Student: The target is a lipoprotein from Gammaproteobacteria: MRPLTIDLHRLEYALDGRDTAEYYLDLENGEIRAVFPGEPAPGVMEKYDVQQDRYLQIEPLELAQSIAMREAFLFTQHDPIAHAVLSNALNGRKPLRTFDFKLEDFPETREAWLRYQTVQLREYAISWLHDNDLEPAGR

The starting design is a 73-residue minibinder: SEEEKEEELEELYRQLKILIEAFNMYLRRLRKNKSAPDANSPETQEKIAKAEYHVAFHAEAIIERIEKIEAAQ

In silico complex, binder last:
Amino acid sequence: MRPLTIDLHRLEYALDGRDTAEYYLDLENGEIRAVFPGEPAPGVMEKYDVQQDRYLQIEPLELAQSIAMREAFLFTQHDPIAHAVLSNALNGRKPLRTFDFKLEDFPETREAWLRYQTVQLREYAISWLHDNDLEPAGR
Amino acid sequence: SEEEKEEELEELYRQLKILIEAFNMYLRRLRKNKSAPDANSPETQEKIAKAEYHVAFHAEAIIERIEKIEAAQ
Repeated sequence: MRPLTIDLHRLEYALDGRDTAEYYLDLENGEIRAVFPGEPAPGVMEKYDVQQDRYLQIEPLELAQSIAMREAFLFTQHDPIAHAVLSNALNGRKPLRTFDFKLEDFPETREAWLRYQTVQLREYAISWLHDNDLEPAGR
Repeated sequence: SEEEKEEELEELYRQLKILIEAFNMYLRRLRKNKSAPDANSPETQEKIAKAEYHVAFHAEAIIERIEKIEAAQ
């Protein structure tokens, strides 16, 4: 078990997969680095020969997992119009983007989703840390 | 008033269209999962139960709107 100070918010963001960057945890200092398309992965430019295991890639949730999270959220919602609009969004093209767009029409549902998503992403982040023999920071 | 009645009816029909679309989507999902080769698997049975819930949920909302439309006429 390595005692590292890891920013849970950055880990949650990396797991959410909101941008095209790849995220890496630096196992020496606990920092999370973003690598955008066209940039070299961490360690590729390093001059020392040693550990190819310094950086641990943070794999984002798959599209199916992100859709399933939103479908589970909708199961808790009782406004049939919001439920129907958002369910239809998840079944169409660009389901995550369309879901976010349609949420703007339902402010109360949007607030509930953000709270739900935060809880779910935190649980994923803690599980990811445990799966990799790491402990979360105290914040 | 007649204007308020017309506005209420227009909104109810708009809501019906949205609800029917979702109802049909879940009904198709239900039928697909029930006819799947692995329909008896625990995973597929869970999908069936969820689809059944959503079908019933939207059906209730549809019926409610139909009753309101009949009352408004």

How does it sit?

Tutor: Two binder helices cover a mostly helical patch of the target. From the first, Gln15, Ile18, Leu19 and Ala22 meet the target's nonpolar Pro80, Ile81, Ala84 and Val85. Glu21, Met25 and Tyr26 reach its polar Ser87, Asn88 and Asn91, and Arg29 pairs with its Glu71. From the second, Lys50, Tyr53 and His54 gather around target Phe75, while Phe57, His58 and Ala61 cover the area around target Pro80 and His83. These structures and all the outcomes are a model's predictions, plausible but untested.

Student: What happens with Ile20Lys and His58Phe in the binder?

Tutor: This candidate ranks far better and becomes the reference, so both changes carry forward. Position 20 has no steady target contact before or after. Phe58 gives up histidine's hydrogen bond to target His83 but still lies against His83 and Ala84. A nonpolar side chain probably suits that spot, though the two changes cannot be credited separately.

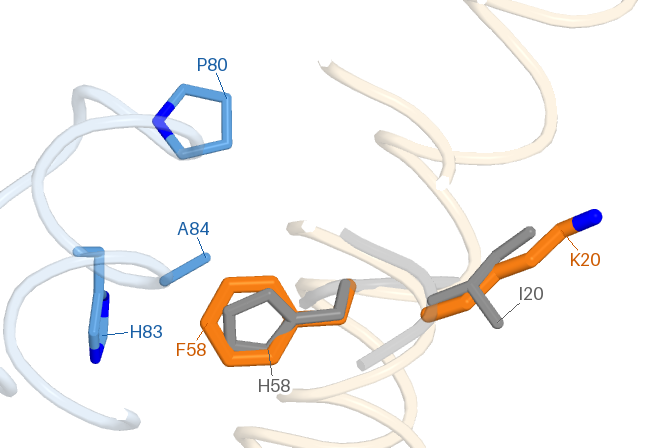
His58Phe and Ile20Lys, with old side chains gray, new ones orange, and target Pro80, His83 and Ala84 blue. The close-ups each come from a single predicted structure, whose polar contacts are dashed; only those that persist from model to model count as bonds in the text.

Student: And Gln15Phe with Phe57Leu?

Tutor: It ranks far worse than the reference. Gln15 touches target Ile81, and Phe57 spans target His78, Pro80 and His83, but the candidate cannot be placed reliably. Leucine may cover too little of that surface, or Phe15 may crowd its site.

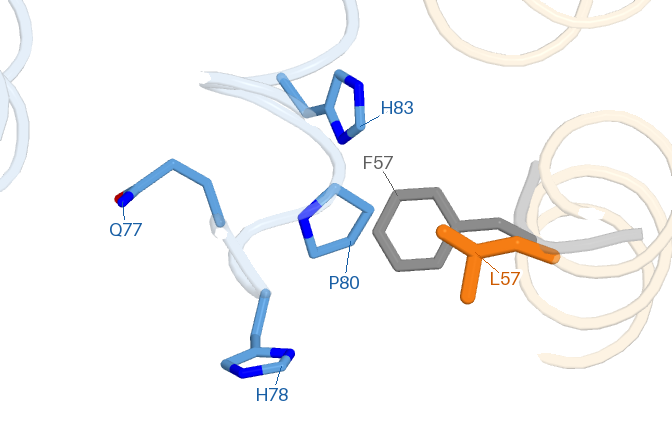
Phe57Leu, overlaid on the reference pose beside target His78, Pro80 and His83.

Student: What about Arg29Tyr with Phe57Ser?

Tutor: That is computed to be strongly unfavorable. No dependable binding arrangement emerges. The changes remove both the charge that pairs with target Glu71 and the ring over target Pro80, and either loss could matter.

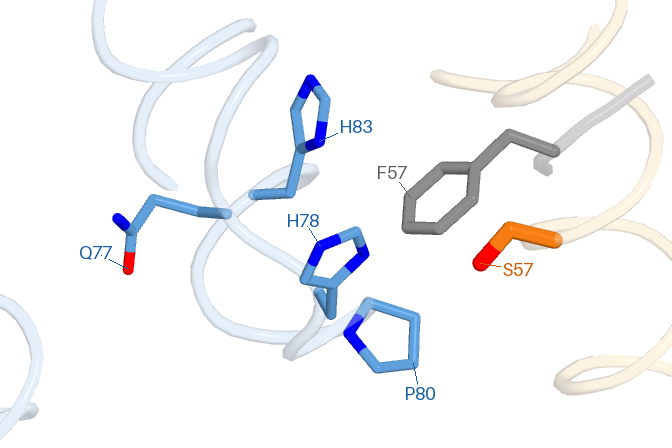
Phe57Ser beside target His78, Pro80 and His83.

Student: How do Gln15Thr and Phe58Val fare?

Tutor: They rank about level with the reference, which stays. Thr15 still touches target Ile81, while Val58 only grazes target His83 and loses Ala84. Binder Tyr26 gains contact with His83, and binder Arg65 with Ile81, perhaps compensating. A ring at 58 seems dispensable here.

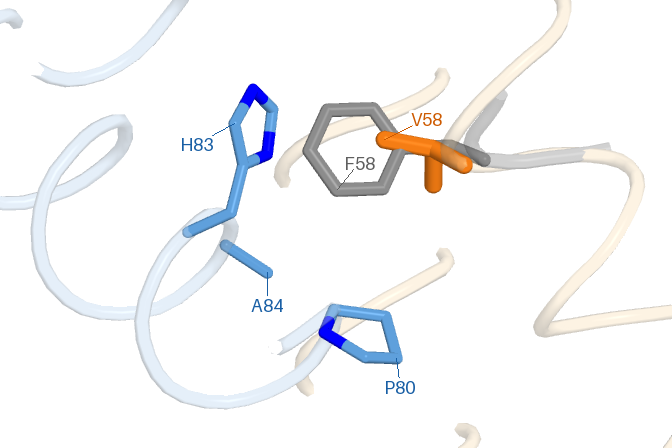
Phe58Val near target Pro80, His83 and Ala84.

Student: Glu21Thr with Ala22Leu?

Tutor: By the score, that candidate is far inferior. Its placement is uncertain. In the reference, Glu21 rests against target Asn88 and Ala22 against target Ala84. Facing alanines suggest a close fit with little room for leucine, though Thr21 may contribute.

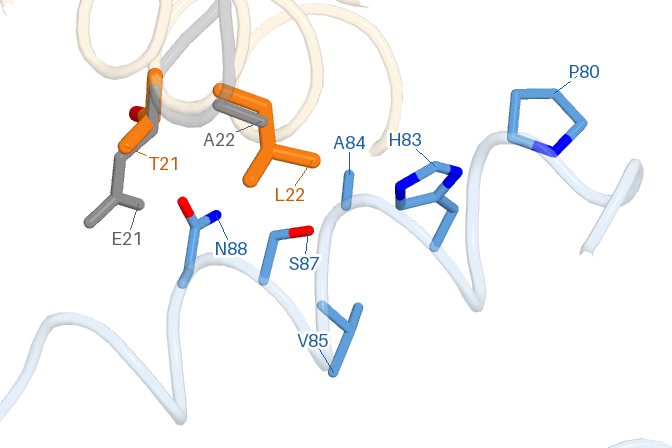
Ala22Leu and Glu21Thr, overlaid on the reference pose near target Ala84 and Asn88.

Student: What do Lys50Ala and Phe58Tyr do?

Tutor: Together they rank worse. Ala50 loses lysine's contact with target Phe75. Tyr58 stays against target His83 and Ala84, adding hydrogen bonds to their backbone and to the His83 side chain. Those bonds may not repay the cost of taking a hydroxyl out of water, or the loss at 50 may dominate.

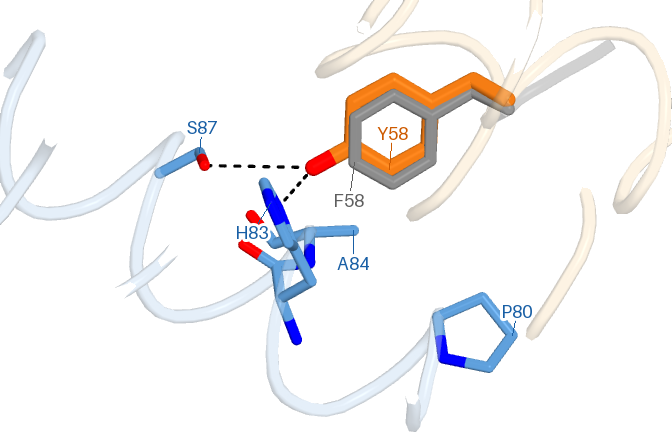
Phe58Tyr among target Pro80, His83, Ala84 and Ser87.

Student: And Leu19Phe with Arg65Glu?

Tutor: The pair is computed to be highly unfavorable. In the reference, Leu19 fits against target Pro80 and Ile81, which Arg65 only brushes. The new contacts are unresolved, so excess bulk at 19 and the reversed charge at 65 both remain possible causes.

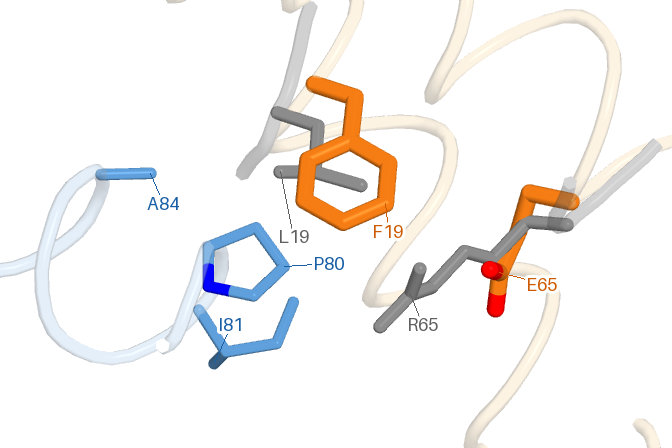
Leu19Phe and Arg65Glu, overlaid on the reference pose by target Pro80 and Ile81.

Student: How about Arg29Glu with Tyr53Gly?

Tutor: It ranks far worse. The salt bridge to target Glu71 disappears, and Glu29 brings a like charge that probably repels it. Gly53 loses tyrosine's contact with target Phe75, and glycine also tends to destabilize helices. Elsewhere, binder Met25 gains target Asn88, while binder Ile18 loses target Ala84.

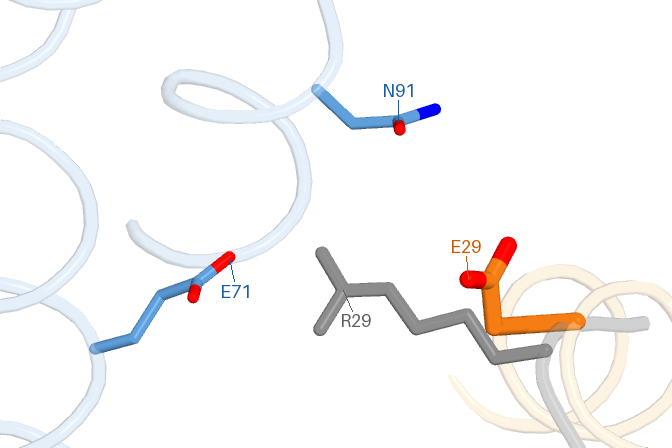
Arg29Glu with target Glu71 and Asn91.

Student: Leu19Lys with Glu21Gln?

Tutor: This one is much inferior by the score, with no trustworthy pose. Lysine puts a charge where leucine meets the target's nonpolar Pro80 and Ile81, a likely mismatch. Glutamine near target Asn88 looks milder, but its effect is not isolated.

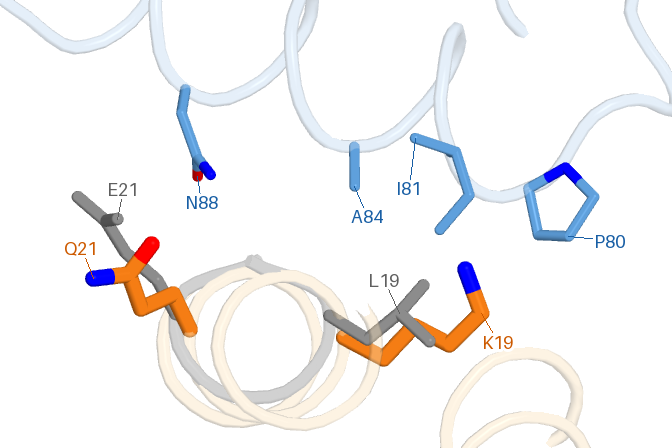
Leu19Lys and Glu21Gln, overlaid on the reference pose near target Pro80, Ile81 and Asn88.

Student: What comes of Tyr26Phe with Phe58His?

Tutor: It ranks far worse, and the model cannot settle where it sits. Phe26 lacks the hydroxyl that hydrogen-bonds to target Ser87, and His58 returns a polar ring to the position facing target His83 and Ala84. Both plausibly cost something.

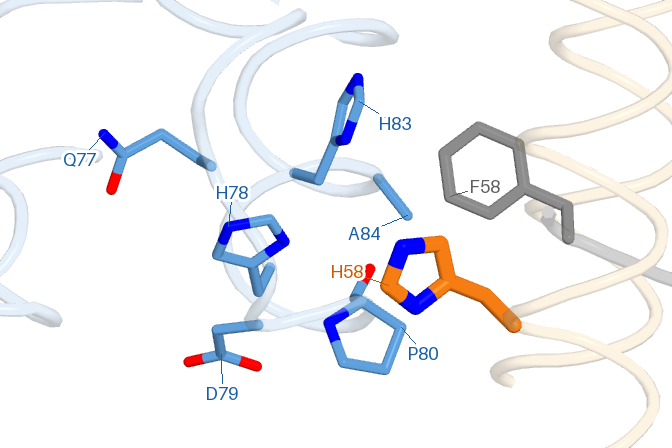
Phe58His, overlaid on the reference pose beside target Pro80, His83 and Ala84.

Student: And Tyr26Ser with Phe57Lys?

Tutor: These changes are computed to be very unfavorable. Without a reliable pose, I can only infer that serine is too short to reach target Ser87 as tyrosine does, and that lysine is a poor substitute for a flat ring against target Pro80.

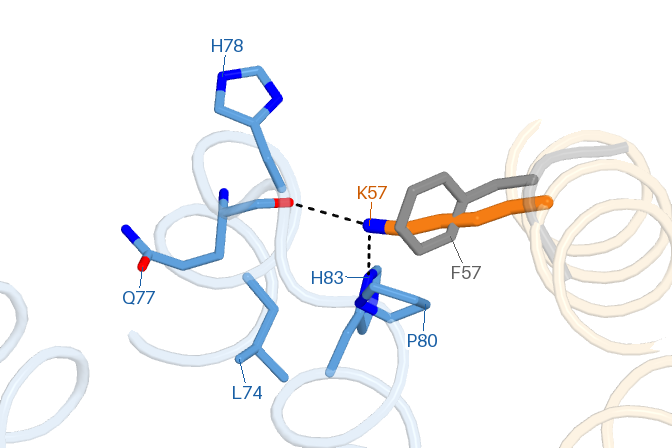
Phe57Lys near target His78, Pro80 and His83.

Student: What about Phe57Asn with Phe58Tyr?

Tutor: That ranks far worse. Asn57 keeps none of phenylalanine's steady contacts with target His78, Pro80 and His83. Tyr58 adds hydrogen bonds to His83 and the target's Ala84 backbone, and binder Tyr26 gains contact with His83. Apparently these additions cannot replace the ring at 57.

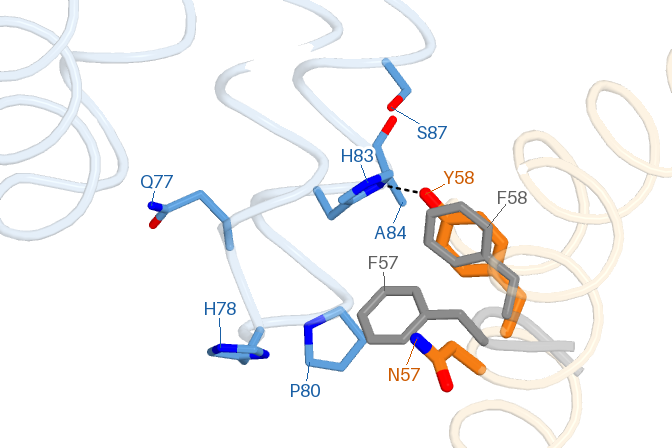
Phe58Tyr and Phe57Asn with target His78, Pro80, His83 and Ala84.

Student: Glu21Leu with Tyr26Thr?

Tutor: The candidate is far inferior by the score, and its docking is unclear. Threonine probably cannot span the gap to target Ser87, while leucine offers nothing polar to target Asn88, the neighbor of Glu21.

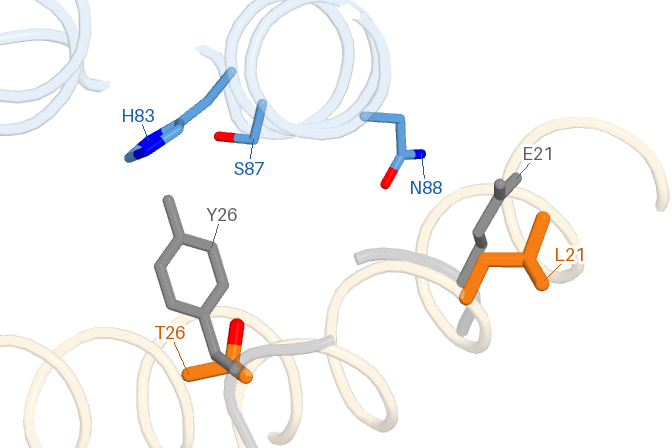
Tyr26Thr and Glu21Leu, overlaid on the reference pose by target His83, Ser87 and Asn88.

Student: How do Gln15Tyr and Met25Gln fare?

Tutor: They rank far worse. Tyr15 keeps the contact with target Ile81. Met25 lies across target Ser87 and Asn91, whereas Gln25 retains only Asn91. That lost coverage may matter, as may the extra bulk at 15.

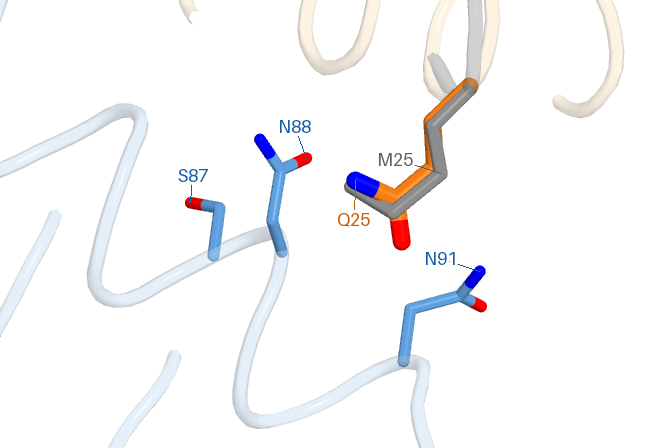
Met25Gln beside target Ser87, Asn88 and Asn91.

Student: And Met25Gln with Arg65Met?

Tutor: This pairing is computed to be strongly unfavorable too. Gln25 touches target Asn88 and hydrogen-bonds to Asn91, but again loses Ser87. Met65, like arginine, only skims target Ile81. Both candidates with Gln25 suggest that methionine's nonpolar chain suits this site despite its polar neighbors, though neither isolates the change.

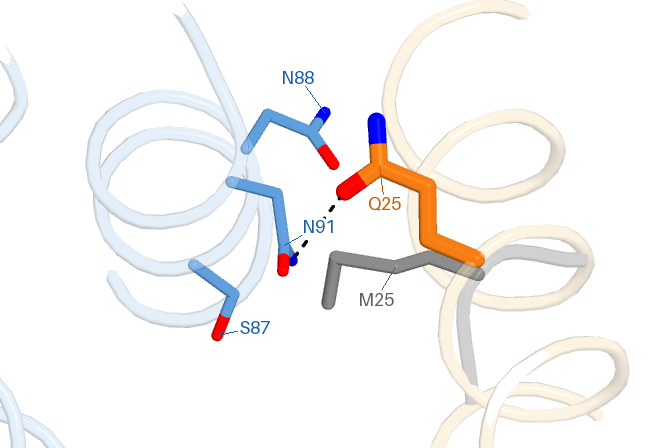
Met25Gln with target Ser87, Asn88 and Asn91.

Student: What happens with Tyr53Ile and His54Leu?

Tutor: The candidate ranks better and becomes the reference. Both new side chains keep contact with target Phe75. Leu54 loses histidine's contact and hydrogen bond with target His83, while binder Phe58 gains target Pro80. Aliphatic side chains plausibly suit the Phe75 ring, though the credit belongs to the pair.

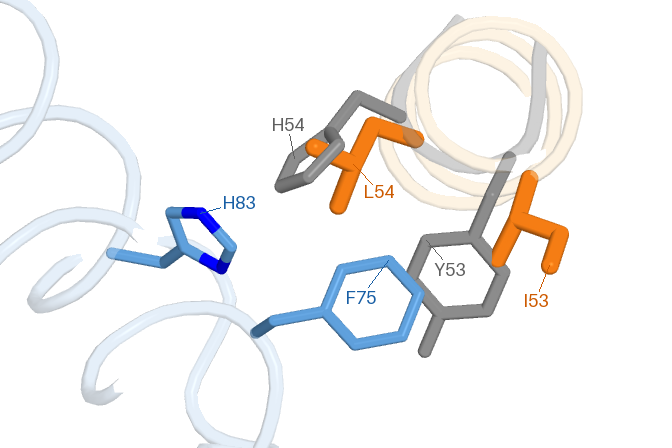
His54Leu and Tyr53Ile beside target Phe75 and His83.

Student: Which design is best overall?

Tutor: That last candidate, which carries Ile20Lys, Tyr53Ile, His54Leu and His58Phe. It ranks far better than the start, and its interface is predicted with confidence.

Its sequence is: SEEEKEEELEELYRQLKILKEAFNMYLRRLRKNKSAPDANSPETQEKIAKAEILVAFFAEAIIERIEKIEAAQ

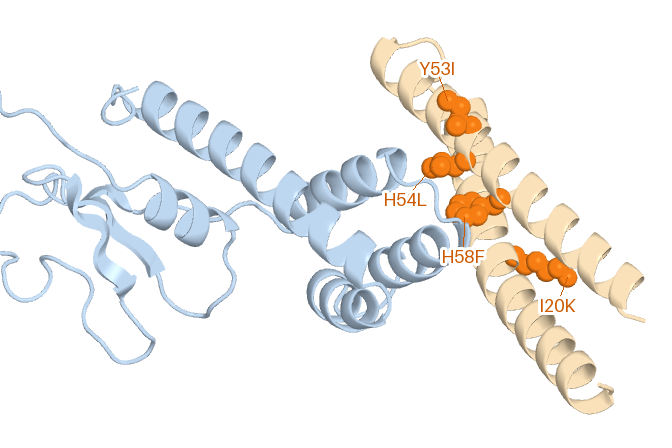
The final complex, with the target pale blue, the binder pale orange, and side chains that differ from the start as orange spheres.

Student: So what does this target want from a binder?

Tutor: The predictions favor nonpolar coverage of target Phe75 and the surface around Pro80, Ile81 and Ala84. In the binder, that means aliphatic residues at 53 and 54, phenylalanine at 57, leucine at 19, a small residue at 22, and a nonpolar one at 58, where phenylalanine serves and valine seems tolerated. They also favor keeping Met25 across target Ser87 and Asn91, Tyr26 hydrogen-bonded to Ser87, and Arg29 paired with target Glu71.

They disfavor smaller or polar residues at 57, charge or added bulk at 19, bulk at 22, glycine at 53, and losing the positive charge at 29. Extra hydrogen bonds from 25 or 58 come with no better ranking. Because the changes all come in pairs, each single-position preference remains an inference.